A minibinder for a Roseateles DUF4258 domain

A lone histidine, set among arginines on a helix, marks this site on the DUF4258 domain-containing protein from Roseateles. Beside it lie strands with a largely hydrophobic face, bordered by loops carrying acidic residues.

The target sequence: MTFKKFSIPQLERHIRRIVAQPTRVLWTRHAKQRMRQRHVSLEDALECLRKGRIGLPPEVDIPSARLICRLQWYGAARNVQVCVALDDEDPELIVVTVIA

The starting binder, 66 residues in three helices: QSAREREFDRVDDEIFEFFRARAGRGGSDDDDADAWRNLSPSERRRFNAMLRAYFRYARLLQAEAQ

Predicted complex (target, then binder):
């Protein structure tokens, strides 16, 4: 499938479909460090993936067709943002970083 | 630790170092959002190669577990 043909709501639904199977969510060492540093629990980050909205158009790397999405969610009395990478060929997603 | 696990860890460390090397370039505290917004074309290619390798090794490790 080609993510650059997906609308923002379609991308959000796709992300939620993946997150429904948490073993398909891959957490980088960097993302884990940011979660510790920023006091974002696993539950907070997953809530952002389940309920968050993509505010800016996703960044597409044209040579690789990889997509970076930044989801935003106002949970636990603060703004949590989770940046994920999607790949056309993979049923998984990578949490690249967490901003809070 | 298998050879593929070592390769996966190496790519994971590379992603970690990518963000560490760019800490503070955007003028805000630890805001990673700017890390890829201001990338040169070569830096962007390197970042995307790291993501591709990360997906590939994760998939290979999953296949080995079966």
């Amino acid at each position: 499938m080609t993510f650059k043909k997906f609308s923002i709501p379609q991308l959000e639904r796709h992300i939620r479909r993946i997150v429904a199977q948490p073993t398909r969510v891959l957490w980088t060492r960097h993302a884990k460090q940011r979660m510790r540093q920023r006091h974002v629990s696993l539950e907070d980050a997953l809530e952002c993936l389940r309920k968050g909205r993509i505010g800016l158009p996703p960044e597409v790397d044209i040579p690789s067709a990889r997509l970076i999405c930044r989801l935003q969610w106002y949970g636990a009395a603060r703004n949590v943002q989770v940046c994920v990478a999607l790949d056309d060929e993979d049923p998984e997603l990578i949490v690249v970083t967490v901003i809070a | 630790q298998s050879a593929r696990e070592r390769e996966f860890d190496r790519v994971d460390d590379e992603i970690f170092e990518f963000f560490r090397a760019r800490a503070g370039r955007g003028g805000s505290d630890d805001d990673d959002a700017d890390a890829w917004r201001n990338l040169s074309p070569s830096e962007r290619r390197r970042f995307n190669a790291m993501l591709r390798a990360y997906f590939r090794y994760a998939r290979l490790l999953q296949a080995e577990a079966q």

Every structure and binding effect here was computed, so each is a plausible guess and none a measurement.

Initially, the binder's first helix lay against the target's Arg29 and that histidine, His30. Its second helix reached the target's Thr97, and its third crossed the strands toward the target's Asp90.

The first step put leucine in place of Phe19 and tyrosine in place of Arg52, shifting predicted binding sharply for the worse. On the first helix, leucine kept the target's His30 but no longer reached its Val96, while on the third, tyrosine lay against target Arg66 as arginine had. Lost hydrophobic packing may have been the cost, though a hydrogen bond to target Arg38 also went.

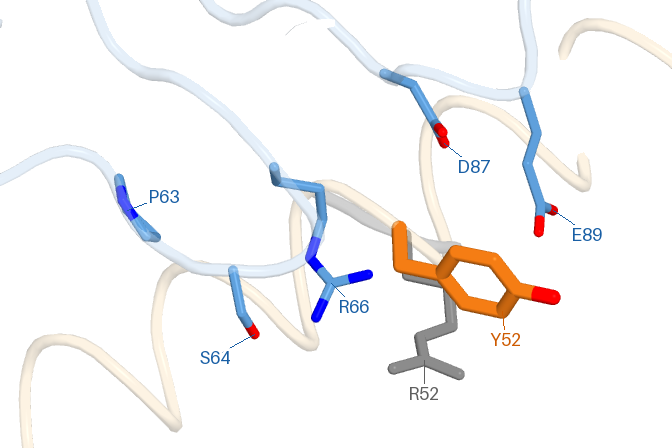
Tyrosine (new, orange) in place of Arg52 (old, gray), with target Pro63, Arg66 and Asp87 (blue). Each close-up shows one of several predicted models, with close polar atoms joined by dashes; the description keeps to bonds found in a majority of the models.

Next to the incumbent, still the starting design, a variant with valine in place of Trp36 and tyrosine in place of Arg59 was predicted to bind far worse. The second-helix tryptophan had covered the target's Ile68, Cys83 and Thr97, and the third-helix arginine had paired with its Asp90. No reliable pose emerged, and either loss could have been responsible.

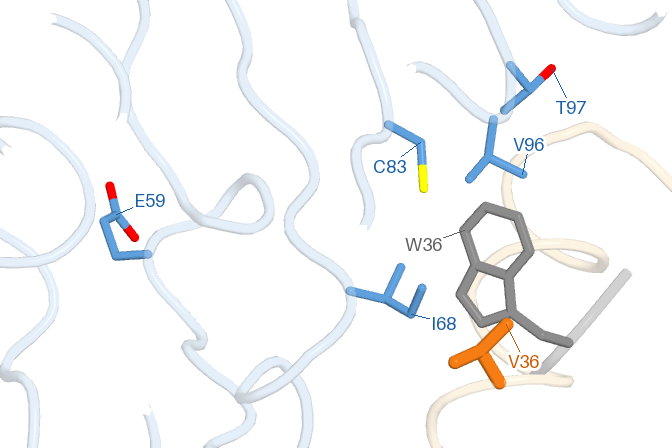
Valine in place of Trp36, with target Ile68, Cys83 and Thr97.

Then came lysine in place of Arg52 and arginine in place of Gln62, which raised predicted affinity and were carried forward. Lysine still rested on target Arg66, with less apparent crowding of positive charge. Near the third helix's end, arginine turned a glancing contact with target Glu92 into a salt bridge. Together these seemingly outweighed a lost bridge from binder Arg44 to target Glu59.

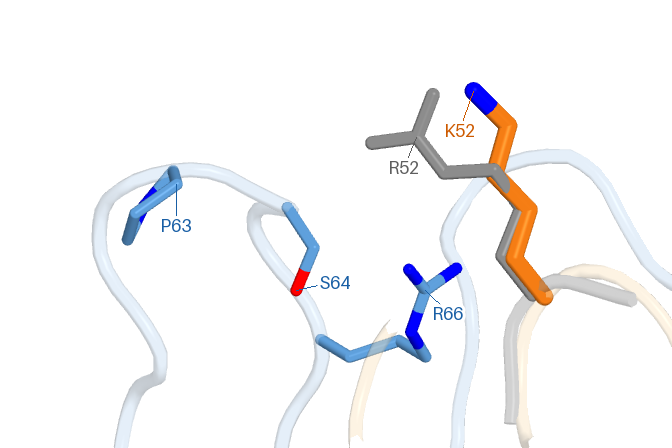
Lysine in place of Arg52, with target Pro63, Ser64 and Arg66.

The variant with alanine in place of Asp32 and phenylalanine in place of Leu51 was expected to lose much affinity. The second-helix aspartate had hydrogen-bonded to the target's His30 and Thr97 and paired with its Arg34; alanine sat instead against its Cys83 and Val96. On the third helix, phenylalanine added packing on target Ile94 and Val96, apparently no substitute for that polar network.

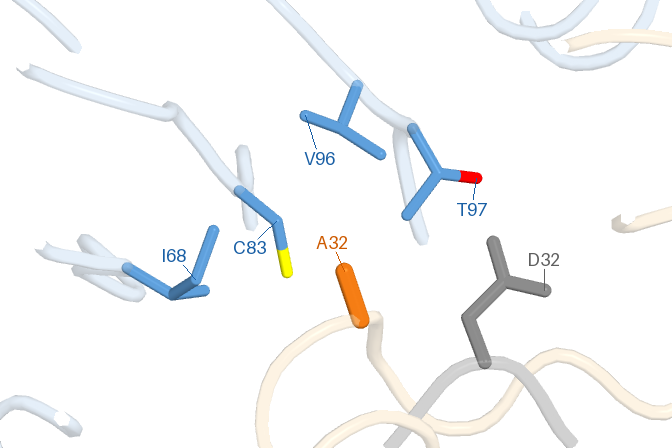
Alanine in place of Asp32, the old binder overlaid on the new pose, with target Cys83, Val96 and Thr97.

With threonine in place of Asp12 and histidine in place of Asp32, computed affinity fell steeply. Asp12, on the first helix, had hydrogen-bonded to the backbone of target Arg29, and histidine could offer target Arg34 no negative charge. The complex was too uncertain to show new contacts.

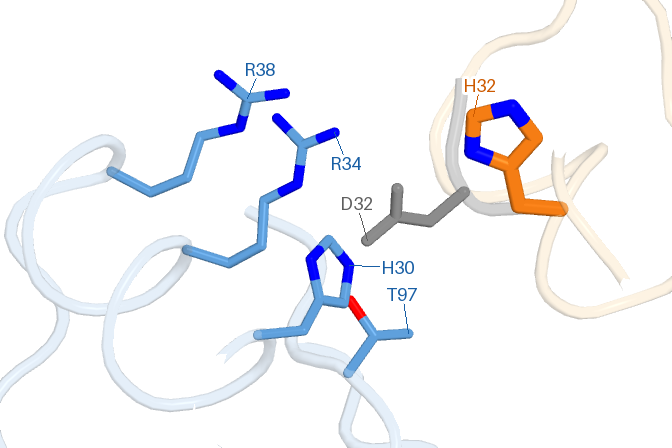
Histidine in place of Asp32, with target His30, Arg34 and Thr97.

Alanine in place of Phe16 and arginine in place of Trp36, introduced into the incumbent, shifted modelled binding unfavorably. The first-helix phenylalanine had spanned the target's Arg29, His30 and Gln33, of which alanine kept only His30. Arginine retained target Ile68 but gave up Cys83 and Thr97, so reduced packing at either position could explain the decline.

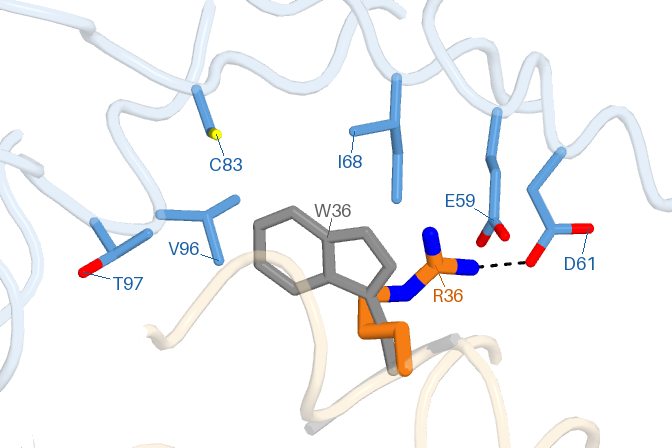
Arginine in place of Trp36, with target Ile68, Cys83 and Thr97.

Compared with the incumbent, a variant with asparagine in place of both Phe16 and Arg44 was predicted to bind about equally well, and was not kept. Asn16 touched only target His30, but Asn44, on the third helix, hydrogen-bonded to target Asp61 and Arg66, where arginine had merely grazed Asp61. The gains may have offset the loss, or the ring may have mattered little.

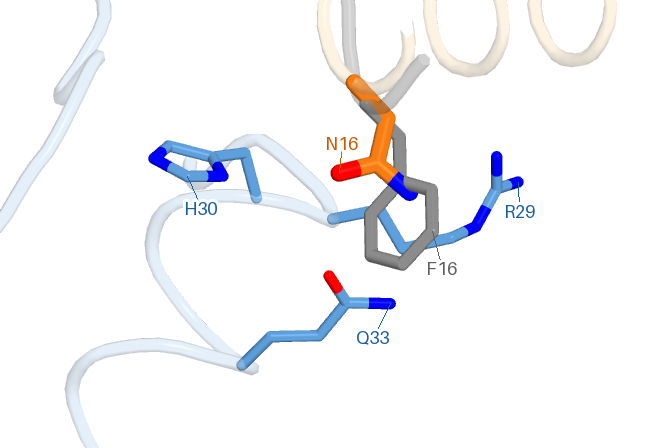
Asparagine in place of Phe16, with target Arg29, His30 and Gln33.

The next step tried glutamate in place of Asp13 and arginine in place of Lys52. Predicted affinity was essentially unchanged, and the incumbent stayed. The longer acid preserved the first helix's salt bridge to target Arg29. Arginine again brought like charge near target Arg66, perhaps balanced by binder Arg44 regaining target Glu59.

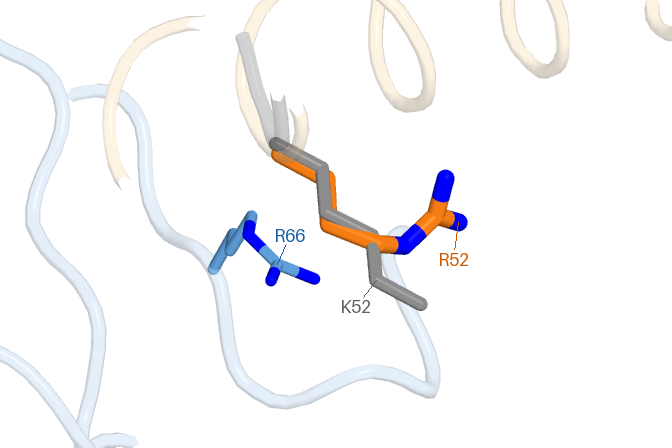
Arginine in place of Lys52, with target Arg66.

A variant with alanine in place of both Phe16 and Asp31 was expected to keep roughly the incumbent's affinity, and did not replace it. Loop position 31 had no lasting target contact either way. Ala16 only brushed target His30, but the binder's Asp9 and Asp12 formed salt bridges to target Arg29, possibly compensating.

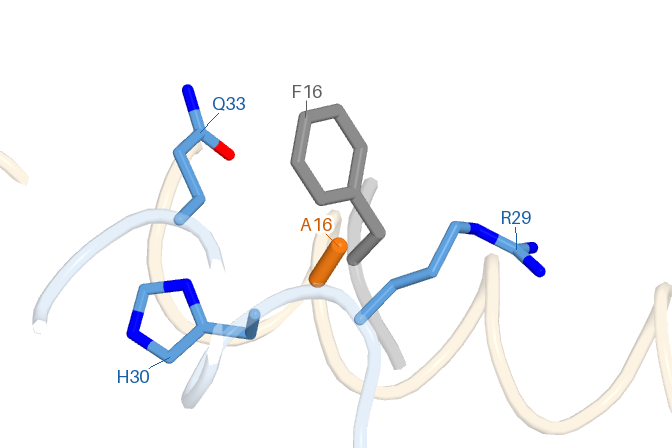
Alanine in place of Phe16, with target Arg29, His30 and Gln33.

With leucine in place of Phe16 and asparagine in place of Asp29, computed affinity held about steady, leaving the incumbent standing. Leucine covered the target's Arg29 and His30 but not its Gln33, and the loop edit gave up only a faint touch on target Arg38. An aromatic ring at binder position 16 seemed dispensable.

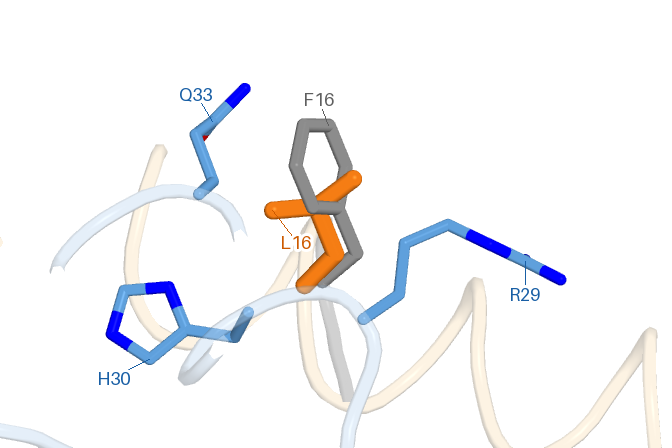
Leucine in place of Phe16, with target Arg29, His30 and Gln33.

Glutamate in place of Asp32 and leucine in place of Arg59 shifted predicted binding strongly for the worse. Glutamate kept the bonds to target His30, Arg34 and Thr97. Leucine, however, lost the bridge to target Asp90, and binder Phe55 came away from target Leu86 and Asp87. That points toward position 59, although the longer acid could also have fitted less comfortably.

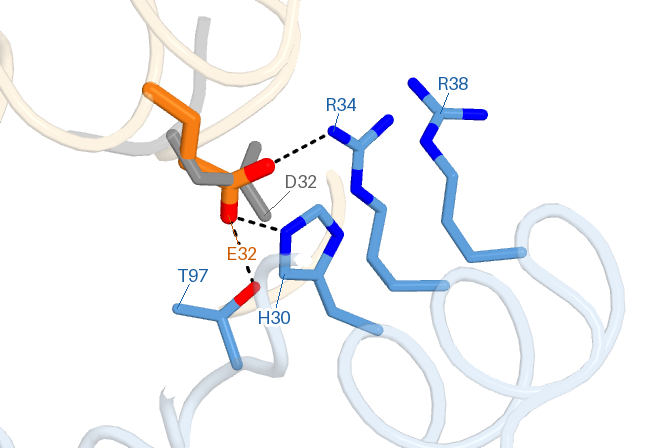
Glutamate in place of Asp32, with target His30, Arg34 and Thr97.

Beside the incumbent, a variant with asparagine in place of Asp32 and glutamine in place of Lys52 was modelled to bind far worse. Glutamine still lay on target Arg66, whereas asparagine lost the hydrogen bonds to target His30 and Thr97 and scarcely met its Arg34. Since asparagine is nearly aspartate's shape, the missing charge was the likely cause.

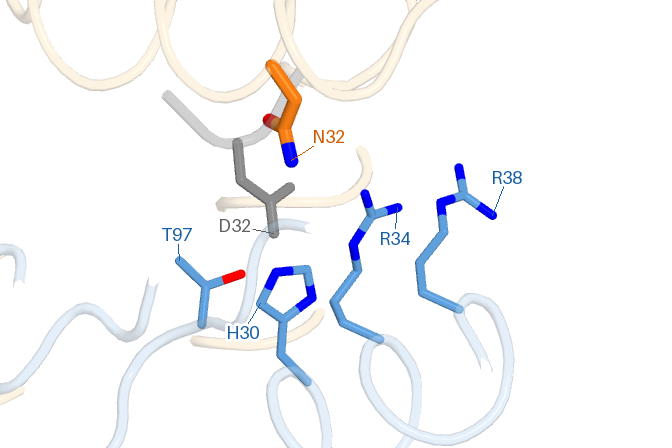
Asparagine in place of Asp32, with target His30, Arg34 and Thr97.

Next came asparagine in place of Ala33 and isoleucine in place of Ala35, both on the second helix. Predicted affinity was raised, and this became the incumbent. Where alanine had hardly reached target Arg70, the amide hydrogen-bonded to it, and binder Trp36 settled against the same arginine. Isoleucine gained only a light touch on target Arg34, making asparagine the likelier contributor, though neither was tested alone.

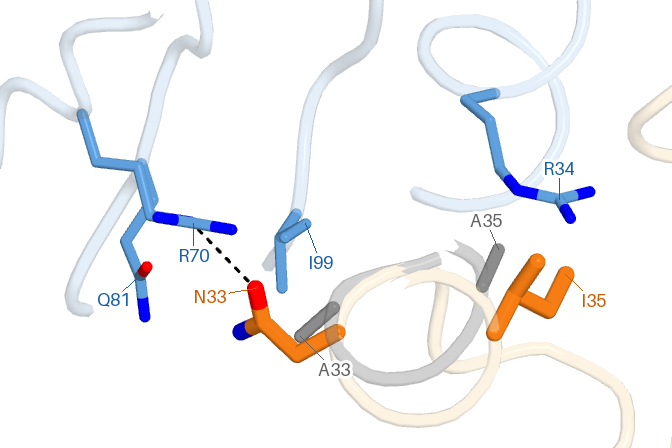
Asparagine in place of Ala33 and isoleucine in place of Ala35, with target Arg34, Arg70, Gln81 and Ile99.

The variant with arginine in place of Asn48 and glutamine in place of Leu51 was expected to lose a great deal of affinity. Both third-helix positions kept their contacts with target Arg66, and arginine added target Ile62, while binder Trp36 left target Arg70. These modest changes hardly explain the drop; a polar amide beside the hydrophobic strands may have been costly.

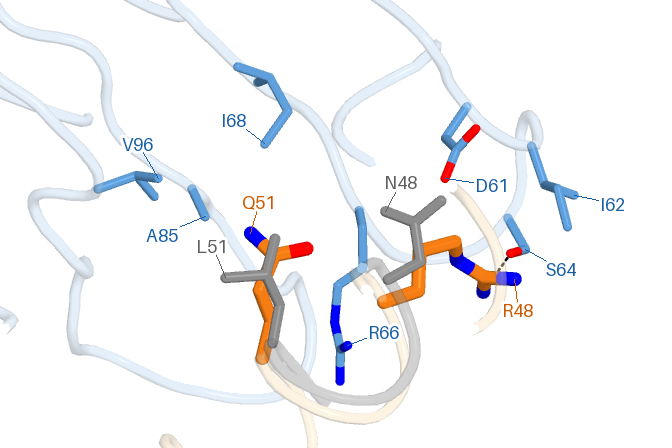
Arginine in place of Asn48 and glutamine in place of Leu51, with target Ile62, Arg66 and Ala85.

With arginine in place of Asp13 and valine in place of Phe16, modelled affinity stayed about level, and the incumbent remained. Arginine traded the salt bridge to target Arg29 for packing beside a like charge, while valine kept the ring's partners. That bridge seemed expendable, though new contacts, including binder Asn33 with target Gln81, may have masked a cost.

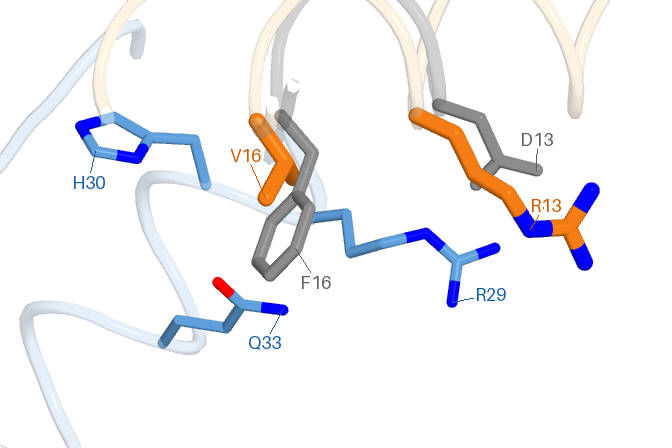
Valine in place of Phe16 and arginine in place of Asp13, with target Arg29, His30 and Gln33.

Alanine in place of Phe16 and arginine in place of Lys52, set into the incumbent, moved predicted binding unfavorably. Alanine held only target His30, and arginine bridged to target Asp61 but crowded its Arg66. The binder also lost Trp36's contact with target Arg70 and Asn48's backbone bond to target Arg66. Each edit had been tolerated in other company, so small costs may have accumulated.

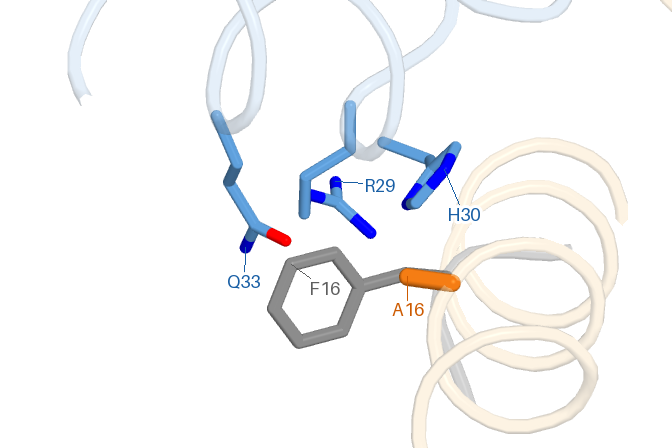
Alanine in place of Phe16, with target Arg29, His30 and Gln33.

Against the incumbent, a variant with asparagine in place of Asp12 and aspartate in place of Leu51 was predicted to bind far worse. The original residues had met target Arg29 and Arg66 respectively, and the variant could not be placed with confidence. Burying a carboxylate near the hydrophobic strands was one plausible penalty.

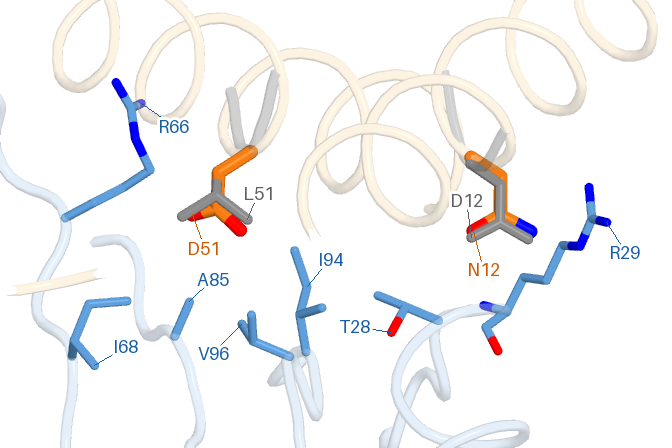
Aspartate in place of Leu51 and asparagine in place of Asp12, overlaid on the earlier pose, with target Arg29, Arg66, Ala85 and Val96.

Then followed glutamate in place of Ile15 and glutamine in place of Leu51, and computed affinity was greatly lowered. The first-helix isoleucine had only skimmed target His30, while leucine had rested on target Arg66. With no trustworthy pose the cause stayed unclear, but making both positions polar could have disturbed the interface or the binder's own fold.

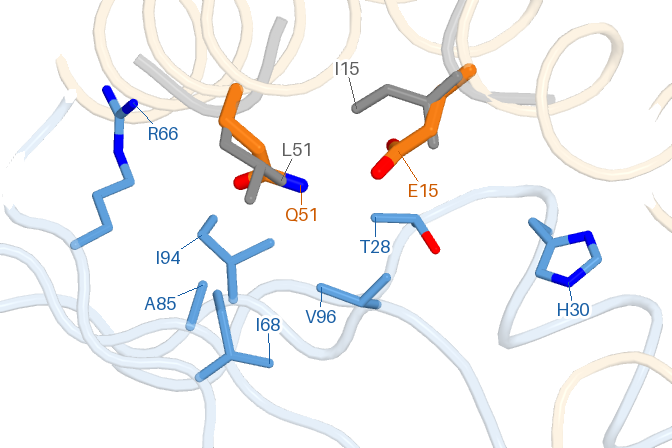
Glutamine in place of Leu51 and glutamate in place of Ile15, with target His30, Arg66 and Val96.

The best design came from the thirteenth step. It differed from the start by Asn33, Ile35, Lys52 and Arg62, and was predicted to bind better, through a confidently modelled interface.

Its sequence: QSAREREFDRVDDEIFEFFRARAGRGGSDDDDNDIWRNLSPSERRRFNAMLKAYFRYARLLRAEAQ

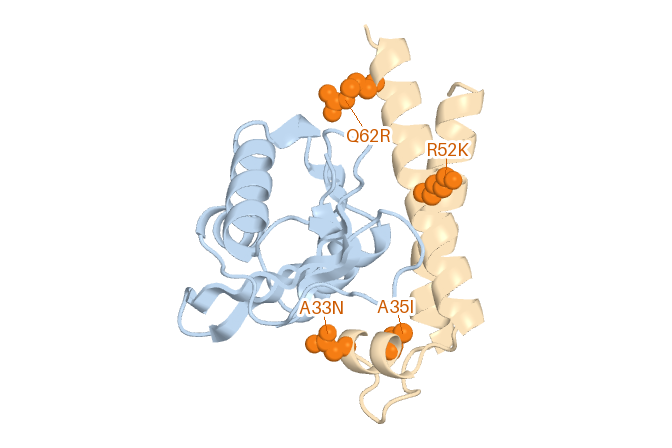
The final complex, with the target pale blue, the binder pale orange and side chains changed from the start as orange spheres.

Overall, the predictions favored aspartate at binder position 32, facing the target's His30, Arg34 and Thr97, with tryptophan at 36, phenylalanine at 19 and leucine at 51 supplying hydrophobic bulk. They also favored arginines at 59 and 62 opposite the target's Asp90 and Glu92, and a neutral hydrogen-bonding side chain at 33 for its Arg70. The binder's Phe47, Tyr54 and Phe55 covered the strands but were never varied, while positions 13 and 16 were comparatively forgiving. Because edits came in pairs, these assignments remain inferences, but the predictions argued against replacing Asp32 even conservatively, giving up Trp36 or Arg59, disturbing Asp12, or making position 51 polar.